# Fitting an antibody to a DUF3768 protein

How does an antibody grip a surface that is part greasy, part polar and part charged? This site, on a DUF3768 domain-containing protein from Alphaproteobacteria, mixes helical threonines, acids and arginines with hydrophobic loop residues. Covering hydrocarbon pays, but stripping water from a polar group costs energy unless it finds a new partner.

The target sequence: MSARIAELNDLLRTTFLTGRVVFTEGIRALPDDKREAVITAVRTFSAFTEGDDPYGEHDFGAFEIEEVGTVFWKIDYYDADYQYLSPDPAEPAVTRRVLTIMLAEEY

The starting antibody Fv: VH: EVQLVQSGAEVKKPGASVKVSCKASGYTFKYYIYHWVRQAPGQGLEWIGGIFGGNGLAVYRRKFQGRVTMTADTSTSTVYMELSSLRSEDTAVYYCARLSLRFYFDVWGQGTLVTVSS VL: DVQVTQSPSSLSASVGDRVTITCRSSQSLDPLLNPYGMSWYLHKPGKAPQLLIYEGSNRASGVPDRFSGSGSGTDFTLTISSLQPEDFATYYCMQVEEEQLTFGQGTKVEIK

The two are predicted to dock like this:
């Protein structure tokens, strides 16, 4: 099941189309070129490690952007009404994914 | 400069397939999502799906799921859309477009007319 | 399903008129979120669509200042302050949202 979850997460992370995308205030306040660099880095992210991705779900990552610092991204799984956790993250029909992109100090 | 160039017009019979190409130039192909949008005669713009140039993962509008396949070839900076089981209502101008990193279509192909007639 | 309702579907106007076109998203958008931003396009027969406004209110490069966008939450507006002969076209709003991109139905602006 983690392989299926990772596929769904990778689809959202790279296309921004299969879930809700949230930029925190710190990310929205960046100069345009820095915010675009952040988006590019999220979409091309491949540095999944045992420490940051112990279950292989591809639901979290961190990277550095020059003059910005450490940026985090994460994917959370909600039910259809965004009220509770998803009953089955491997099933898109019952899951609403939220990708959040943030500065490390905003985590 | 920065542009998307599409393959030429196609005439097809009902039940056939069509494959339209869209070649990118003037920028780093793999960082962008490429979308296909069509307009049938007398109709508005209709989104079909999108594909990330960097990994070839695609999302299709539900209406087209099962009939459309999108592929990306990083080595030629080209995306493709193949639509199968063609019907007369698939007659339209098909556009490819690049979704900017700020989520609007900033570069459009010239359009490809696909005509489906019996 | 997220819906974008554009109105009016068509209008007749004269050169020099002020024109207002609206789009409403069926889902309330947090103004702090991206990609909630509404974009607006001009489309003429035989040509590719042309970007006018992005992120709700920013004019694209080369777009005359008679075009302006406004709005937040669910309601967005394109305004043409003084219609010119080259502005007779069909206008579309577009929103990136969950699982799809959605165009408004279009507004055809015709010579009165």
């Amino acid at each position: 099941m983690s392989a299926r979850i990772a596929e769904l997460n990778d689809l959202l992370r790279t296309t921004f189309l299969t879930g809700r995308v949230v930029f925190t205030e710190g990310i929205r306040a960046l100069p345009d070129d820095k915010r675009e660099a952040v988006i590019t880095a999220v979409r091309t992210f491949s540095a999944f490690t045992e420490g940051d991705d112990p279950y292989g779900e591809h639901d979290f990552g961190a990277f550095e952007i020059e003059e910005v610092g450490t940026v985090f991204w994460k994917i959370d799984y909600y039910d259809a009404d965004y009220q509770y956790l998803s009953p089955d993250p491997a099933e898109p029909a019952v899951t609403r994914r939220v990708l959040t992109i943030m500065l490390a100090e905003e985590y | 400069e920065v542009q998307l160039v599409q393959s030429g017009a196609e005439v097809k019979k009902p039940g056939a397939s069509v494959k339209v190409s869209c070649k990118a130039s003037g920028y780093t192909f793999k960082y962008y999502i490429y979308h296909w949008v069509r307009q049938a005669p007398g109709q508005g713009l209709e989104w079909i799906g999108g594909i990330f140039g960097g990994n070839g993962l695609a999302v299709y509008r539900r209406k087209f799921q099962g009939r459309v396949t999108m592929t990306a070839d990083t080595s030629t900076s080209t995306v493709y859309m193949e639509l199968s089981s063609l019907r007369s209502e698939d007659t339209a101008v098909y556009y490819c477009a690049r979704l900017s990193l700020r989520f609007y279509f900033d570069v459009w192909g010239q359009g490809t007319l696909v005509t489906v007639s019996s | 399903d997220v819906q974008v309702t554009q109105s009016p579907s068509s209008l007749s106007a004269s050169v020099g008129d002020r024109v207002t076109i609206t789009c409403r998203s069926s889902q309330s958008l947090d103004p702090l979120l991206n990609p909630y931003g509404m974009s607006w396009y001009l489309h003429k027969p035989g040509k590719a669509p042309q970007l006018l406004i992005y992120e709700g209110s920013n004019r694209a490069s080369g777009v005359p200042d008679r075009f302006s966008g406004s709005g937040s939450g669910t309601d967005f507006t394109l305004t043409i302050s003084s219609l010119q002969p080259e502005d007779f076209a069909t206008y579309y709003c577009m929103q990136v949202e969950e699982e799809q991109l959605t165009f408004g139905q279009g507004t055809k602006v015709e010579i009165k």

All structures and binding effects here are computed predictions, not measurements. Antibody residues carry HC (heavy chain) or LC (light chain), and unlabelled residues are the target's. Numbering is sequential along each chain. Each mutant is compared with the parent, the best design so far.

## HC p.Asn55Leu

For HC p.Asn55Leu, the model expects binding to fall. In CDR-H2, HC Asn55 rests against Thr14 and hydrogen-bonds to it. Leucine's side chain cannot make that bond and only grazes the threonine, so asparagine stays.

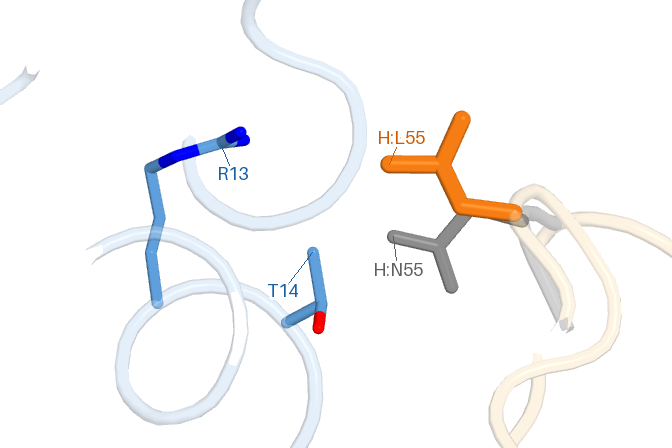
HC p.Asn55Leu, with the old side chain gray, the new one orange, and target Arg13 and Thr14 blue. Each close-up shows one of several predicted models, with close polar atoms joined by dashes; only those that persist from model to model count as bonds in the text.

## HC p.Tyr31Asn/p.Ile33Leu

The call for HC p.Tyr31Asn/p.Ile33Leu is that predicted binding is up. In CDR-H1, HC Tyr31 lies against Thr40 and Thr44, while asparagine keeps only Thr40. HC Leu33 meets Thr15 and Arg43, as isoleucine does. Less bulk or different branching may ease the fit, but neither mutation is tested alone. This mutant becomes the parent.

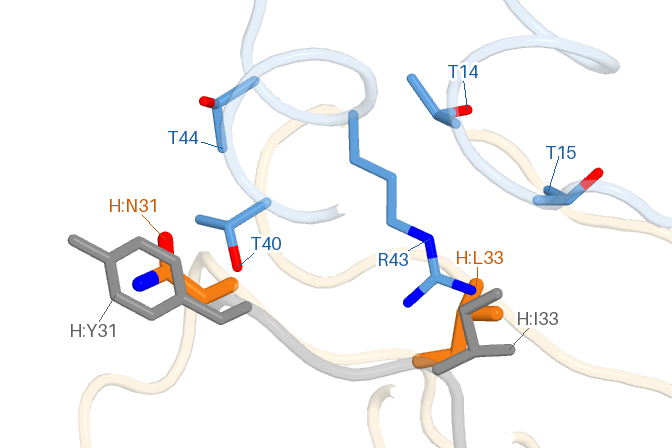
HC p.Tyr31Asn/p.Ile33Leu with target Thr14, Thr15, Thr40, Arg43 and Thr44.

## LC p.Leu101Ile

Checked in silico, LC p.Leu101Ile looks like a wash. LC Leu101 in CDR-L3 sits against the loop residue Leu17, which isoleucine only brushes. Meanwhile LC Leu32 settles onto Arg28, perhaps compensating. The parent is unchanged.

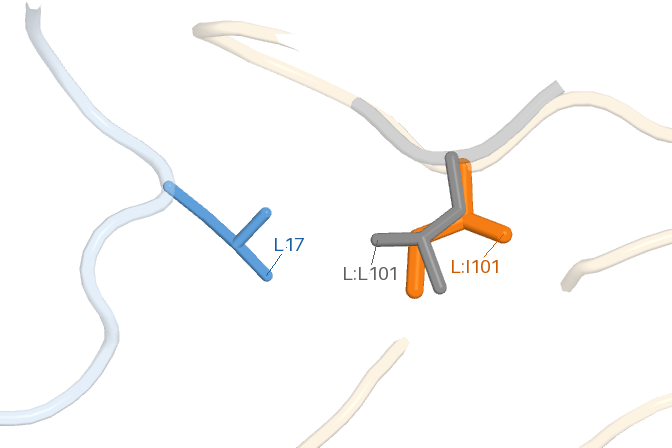
LC p.Leu101Ile beside target Leu17.

## LC p.Glu99Gly

The antibody with LC p.Glu99Gly is predicted to bind comparably to the parent. This CDR-L3 position hydrogen-bonds to Leu17 backbone to backbone, and glycine preserves the bond. The side chain seems dispensable, but the mutation is not kept.

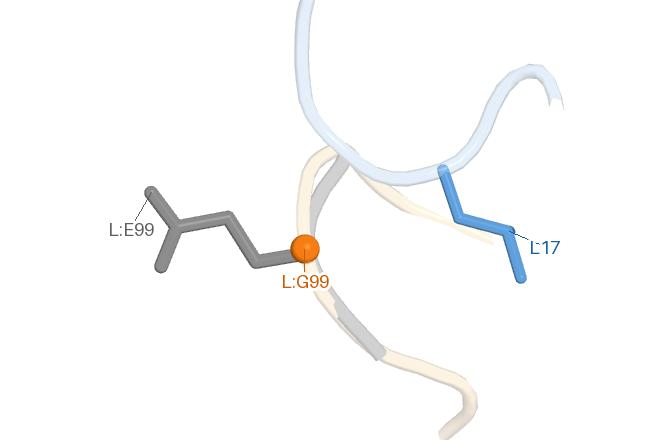
LC p.Glu99Gly beside target Leu17.

## LC p.Gly56Ala

All told, the LC p.Gly56Ala mutant is expected to bind much as before. Neither residue makes a lasting target contact from this spot in CDR-L2, so the added methyl probably has little to act on. Glycine stays.

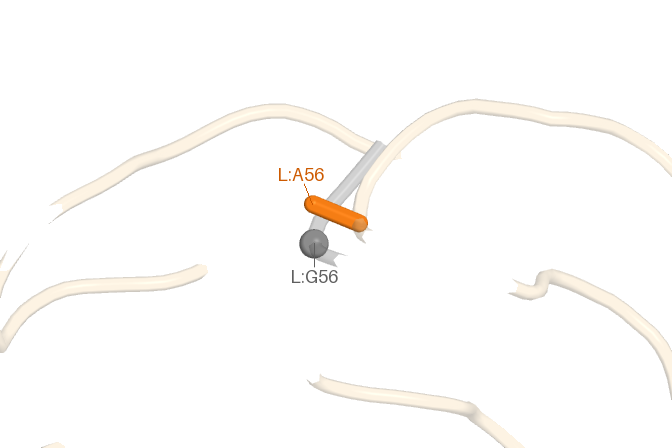
LC p.Gly56Ala, with no target residue near enough to draw.

## HC p.Phe52Ala

The computed consequence of HC p.Phe52Ala is a large loss of binding. The HC Phe52 ring in CDR-H2 lies against Thr14 and Arg43, whereas alanine scarcely reaches Thr14. Removing the ring likely leaves a hollow, and the parent stands.

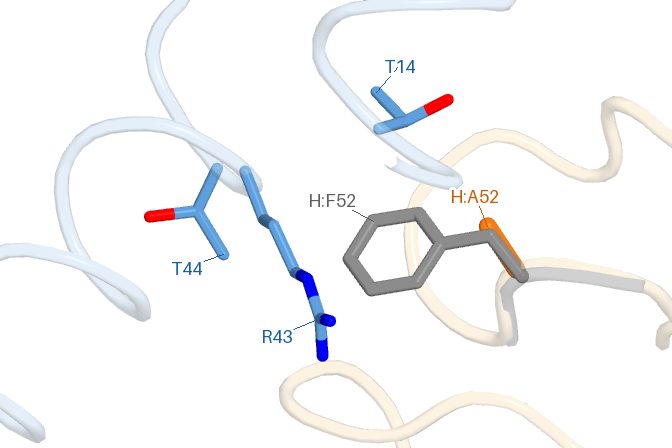
HC p.Phe52Ala with target Thr14, Arg43 and Thr44.

## HC p.Phe52Leu

For HC p.Phe52Leu, the model expects binding to fall steeply. Leucine retains Thr14 but loses Arg43. In addition, HC Leu33 loses its packing against Arg43, and HC Asn55 against Thr14. Hydrophobicity alone seems insufficient: the broad, flat ring may also position its neighbours. Phenylalanine stays.

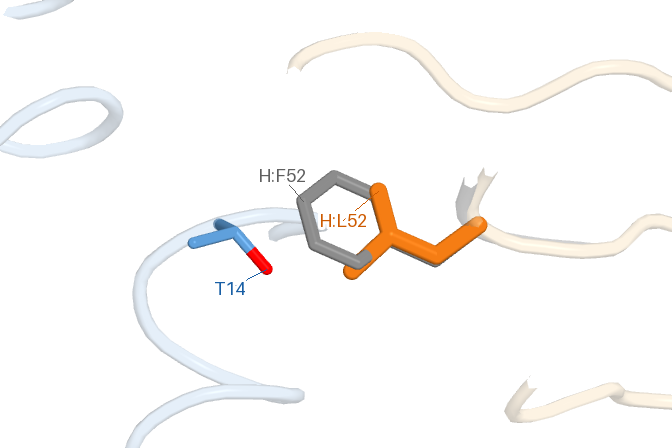
HC p.Phe52Leu near target Thr14, with the parent overlaid on the new pose.

## HC p.Phe103Leu

The call for HC p.Phe103Leu is that predicted binding is down. In the parent, this CDR-H3 ring nestles against Phe16 and Arg43, but leucine only skims Arg43. HC Leu101 picks up Ile39, while HC Asn55 loosens from Thr14. The smaller side chain apparently underfills the space and is dropped.

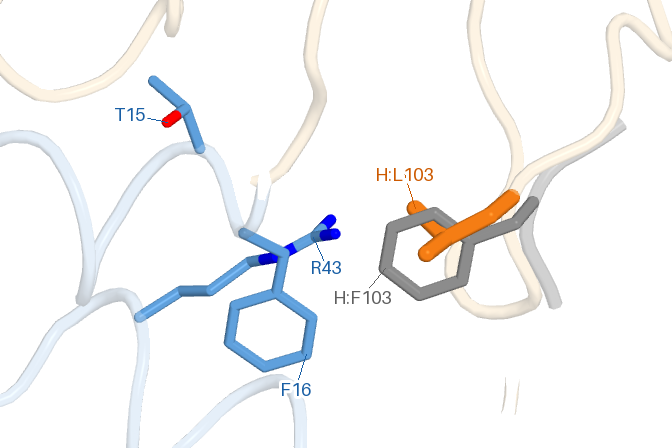
HC p.Phe103Leu with target Thr15, Phe16 and Arg43.

## LC p.Glu98Ser

In silico, LC p.Glu98Ser looks about neutral. LC Glu98 in CDR-L3 makes a backbone hydrogen bond with Gly19 and lies along Arg20, forming a salt bridge. Serine simply rests on Gly19. Salt bridges often barely repay the cost of shedding water, which may explain the tolerance. The parent keeps glutamate.

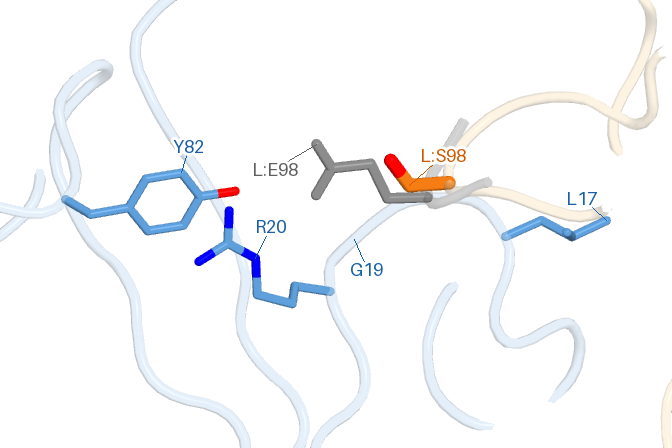
LC p.Glu98Ser with target Leu17, Gly19, Arg20 and Tyr82.

## HC p.Phe52Ser/LC p.Leu32Asp

With HC p.Phe52Ser/LC p.Leu32Asp, the antibody is a weaker predicted binder than the parent. Serine loses Arg43 and hardly meets Thr14. In CDR-L1, aspartate replaces glancing contacts to Val22 and Arg28 with a backbone hydrogen bond to Arg28, and elsewhere HC Asn55 gains a hydrogen bond to Thr14. Given the single mutants at HC Phe52, the missing ring is the likely cause. Neither mutation is kept.

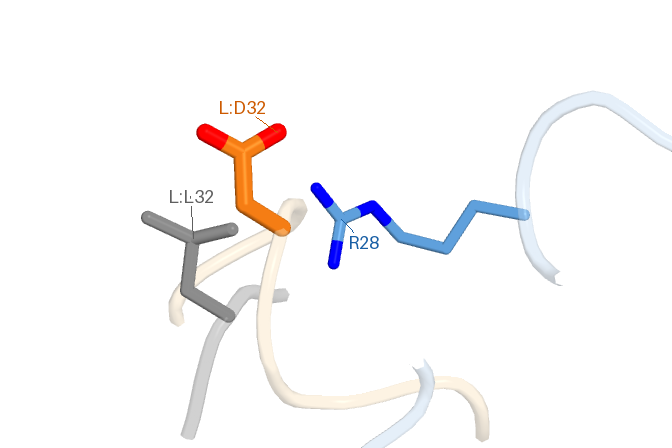
LC p.Leu32Asp beside target Arg28.

## HC p.Asn55Val

Overall, the HC p.Asn55Val mutant binds more weakly in the model. Asparagine fits against Thr14 in the parent, while valine makes only slight contact. Like leucine, this branched hydrocarbon seems a poor substitute for the amide, so it is set aside.

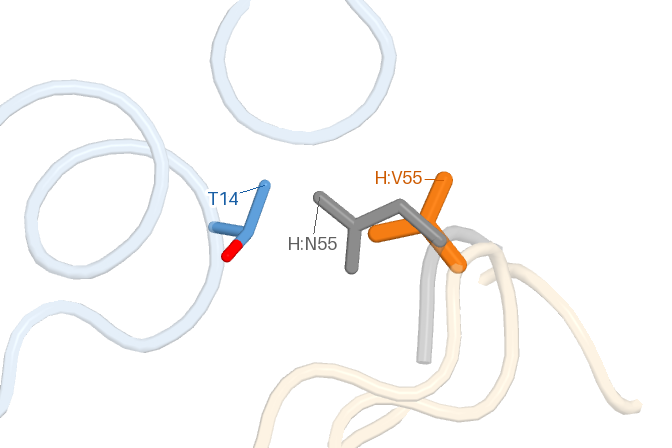
HC p.Asn55Val beside target Thr14.

## LC p.Asn58Lys

The predicted consequence of LC p.Asn58Lys is a gain in binding. Neither residue holds a steady target contact from CDR-L2, so contacts do not explain the result. Longer-range attraction to an acid such as Asp32 is one untested possibility. The lysine joins the parent.

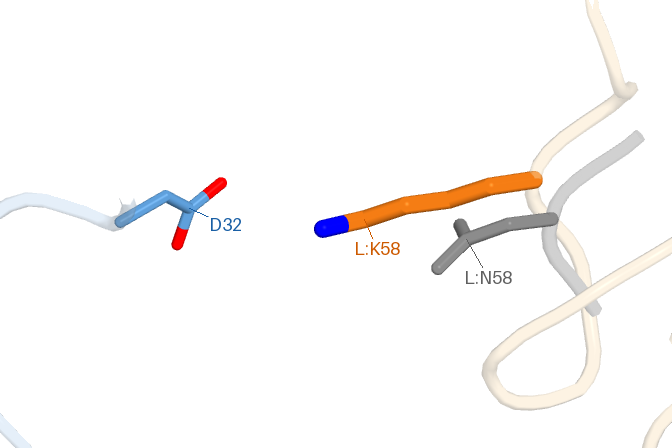
LC p.Asn58Lys with target Asp32.

## HC p.Leu101Val

For HC p.Leu101Val, the model expects binding to drop. Both side chains lean on Glu36 from CDR-H3. Valine also meets Ile39, but HC Phe103 loses the Ile39 contact it has in the current parent. That trade may leave the helix less snugly covered. Leucine stays.

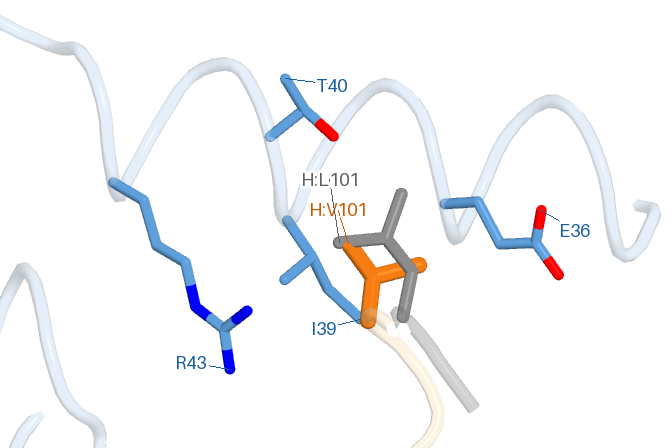
HC p.Leu101Val with target Glu36, Ile39, Thr40 and Arg43.

## LC p.Glu97Gly

The call for LC p.Glu97Gly is that modelled binding is up. LC Glu97 in CDR-L3 only brushes Leu17, and glycine lightly touches Phe16 and Leu17. Such faint contacts explain little. Removing a charge near hydrophobic residues, or letting the loop relax, might help. This mutant becomes the parent.

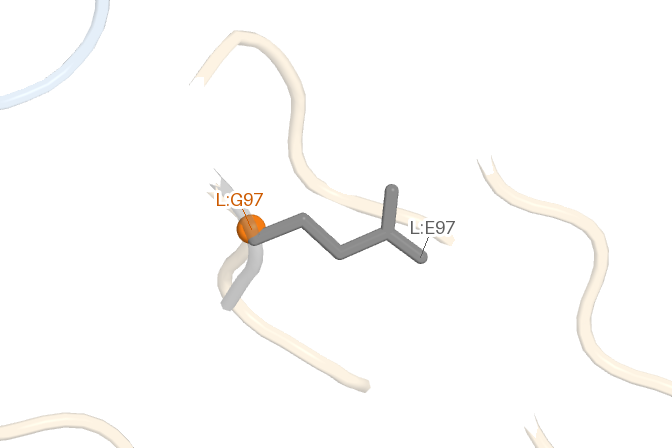
LC p.Glu97Gly, with no target residue near enough to draw.

## HC p.Asn55Ser/p.Ala58Leu

Checked in silico, HC p.Asn55Ser/p.Ala58Leu looks like a downgrade. Serine loosens the contact with Thr14. HC Ala58 grazes Leu11, and leucine adds only a faint touch on Thr15. HC Leu57 gains Thr14, but HC Val59 loses Leu17 and Thr18, suggesting that CDR-H2 shifts. Either mutation could be responsible, and both are dropped.

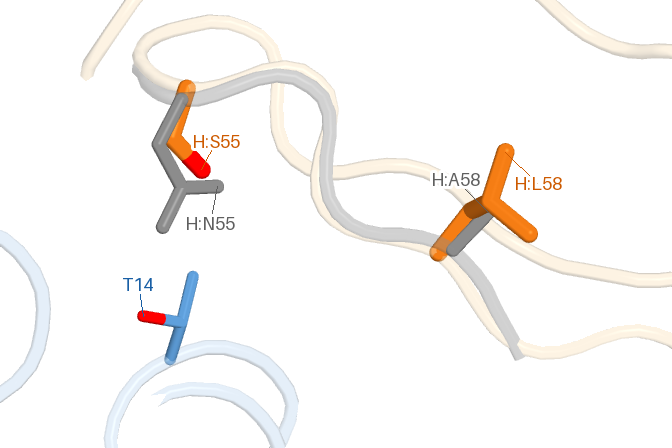
HC p.Asn55Ser/p.Ala58Leu beside target Thr14.

## HC p.Leu33Phe/LC p.Glu98Ala

With HC p.Leu33Phe/LC p.Glu98Ala, the antibody is a far weaker predicted binder than the parent. Phenylalanine keeps Thr15 but loses Arg43. Alanine gives up the Arg20 contacts and the Gly19 hydrogen bond, merely skimming Leu17 and Gly19. HC Val59 lifts off Leu11 and Thr15, while HC Asn55 trades packing against Thr14 for a hydrogen bond. Since serine is tolerated in place of LC Glu98, crowding by the new ring is plausible, though not isolated. The parent stands.

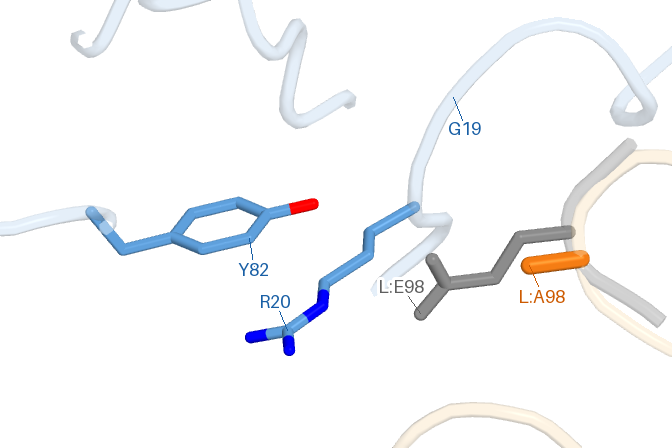
LC p.Glu98Ala with target Gly19, Arg20 and Tyr82.

## The resulting design

The best design carries HC p.Tyr31Asn/p.Ile33Leu and LC p.Asn58Lys/p.Glu97Gly. It is predicted to bind far better than the starting antibody, and its interface is modelled with confidence.

Its sequence: VH: EVQLVQSGAEVKKPGASVKVSCKASGYTFKNYLYHWVRQAPGQGLEWIGGIFGGNGLAVYRRKFQGRVTMTADTSTSTVYMELSSLRSEDTAVYYCARLSLRFYFDVWGQGTLVTVSS VL: DVQVTQSPSSLSASVGDRVTITCRSSQSLDPLLNPYGMSWYLHKPGKAPQLLIYEGSKRASGVPDRFSGSGSGTDFTLTISSLQPEDFATYYCMQVGEEQLTFGQGTKVEIK

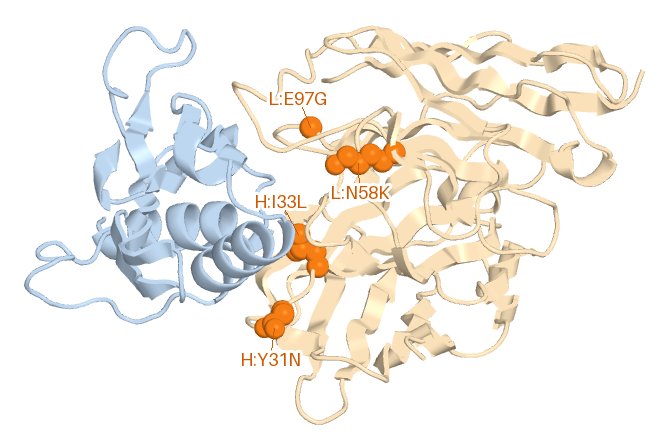
The final complex, with the target pale blue, the antibody pale orange and the mutated side chains as orange spheres.

## What this target wants

The predictions favor aromatic rings at HC Phe52, against Thr14, Arg43 and Thr44, and at HC Phe103, against Phe16 and Ile39. Leucine replaces neither well, and HC Phe52 is the more sensitive. Around them, the favored design has an amide at HC Asn55 beside Thr14, HC Leu101 on Glu36, and the pairing of small, polar HC Asn31 with aliphatic HC Leu33.

HC Leu57 and HC Val59 cover Leu11 and its neighbours, HC Arg102 forms a salt bridge with Asp32, and LC Pro35 meets Val21 and Phe23, although no mutant tests these positions. The light chain appears more forgiving, even at its salt bridge to Arg20. There the predictions favor LC Lys58 and LC Gly97, both of which make the antibody's net charge more positive with little direct contact.

They argue against shrinking either ring, putting a branched hydrocarbon in place of HC Asn55, shortening HC Leu101 and, more tentatively, enlarging HC Leu33.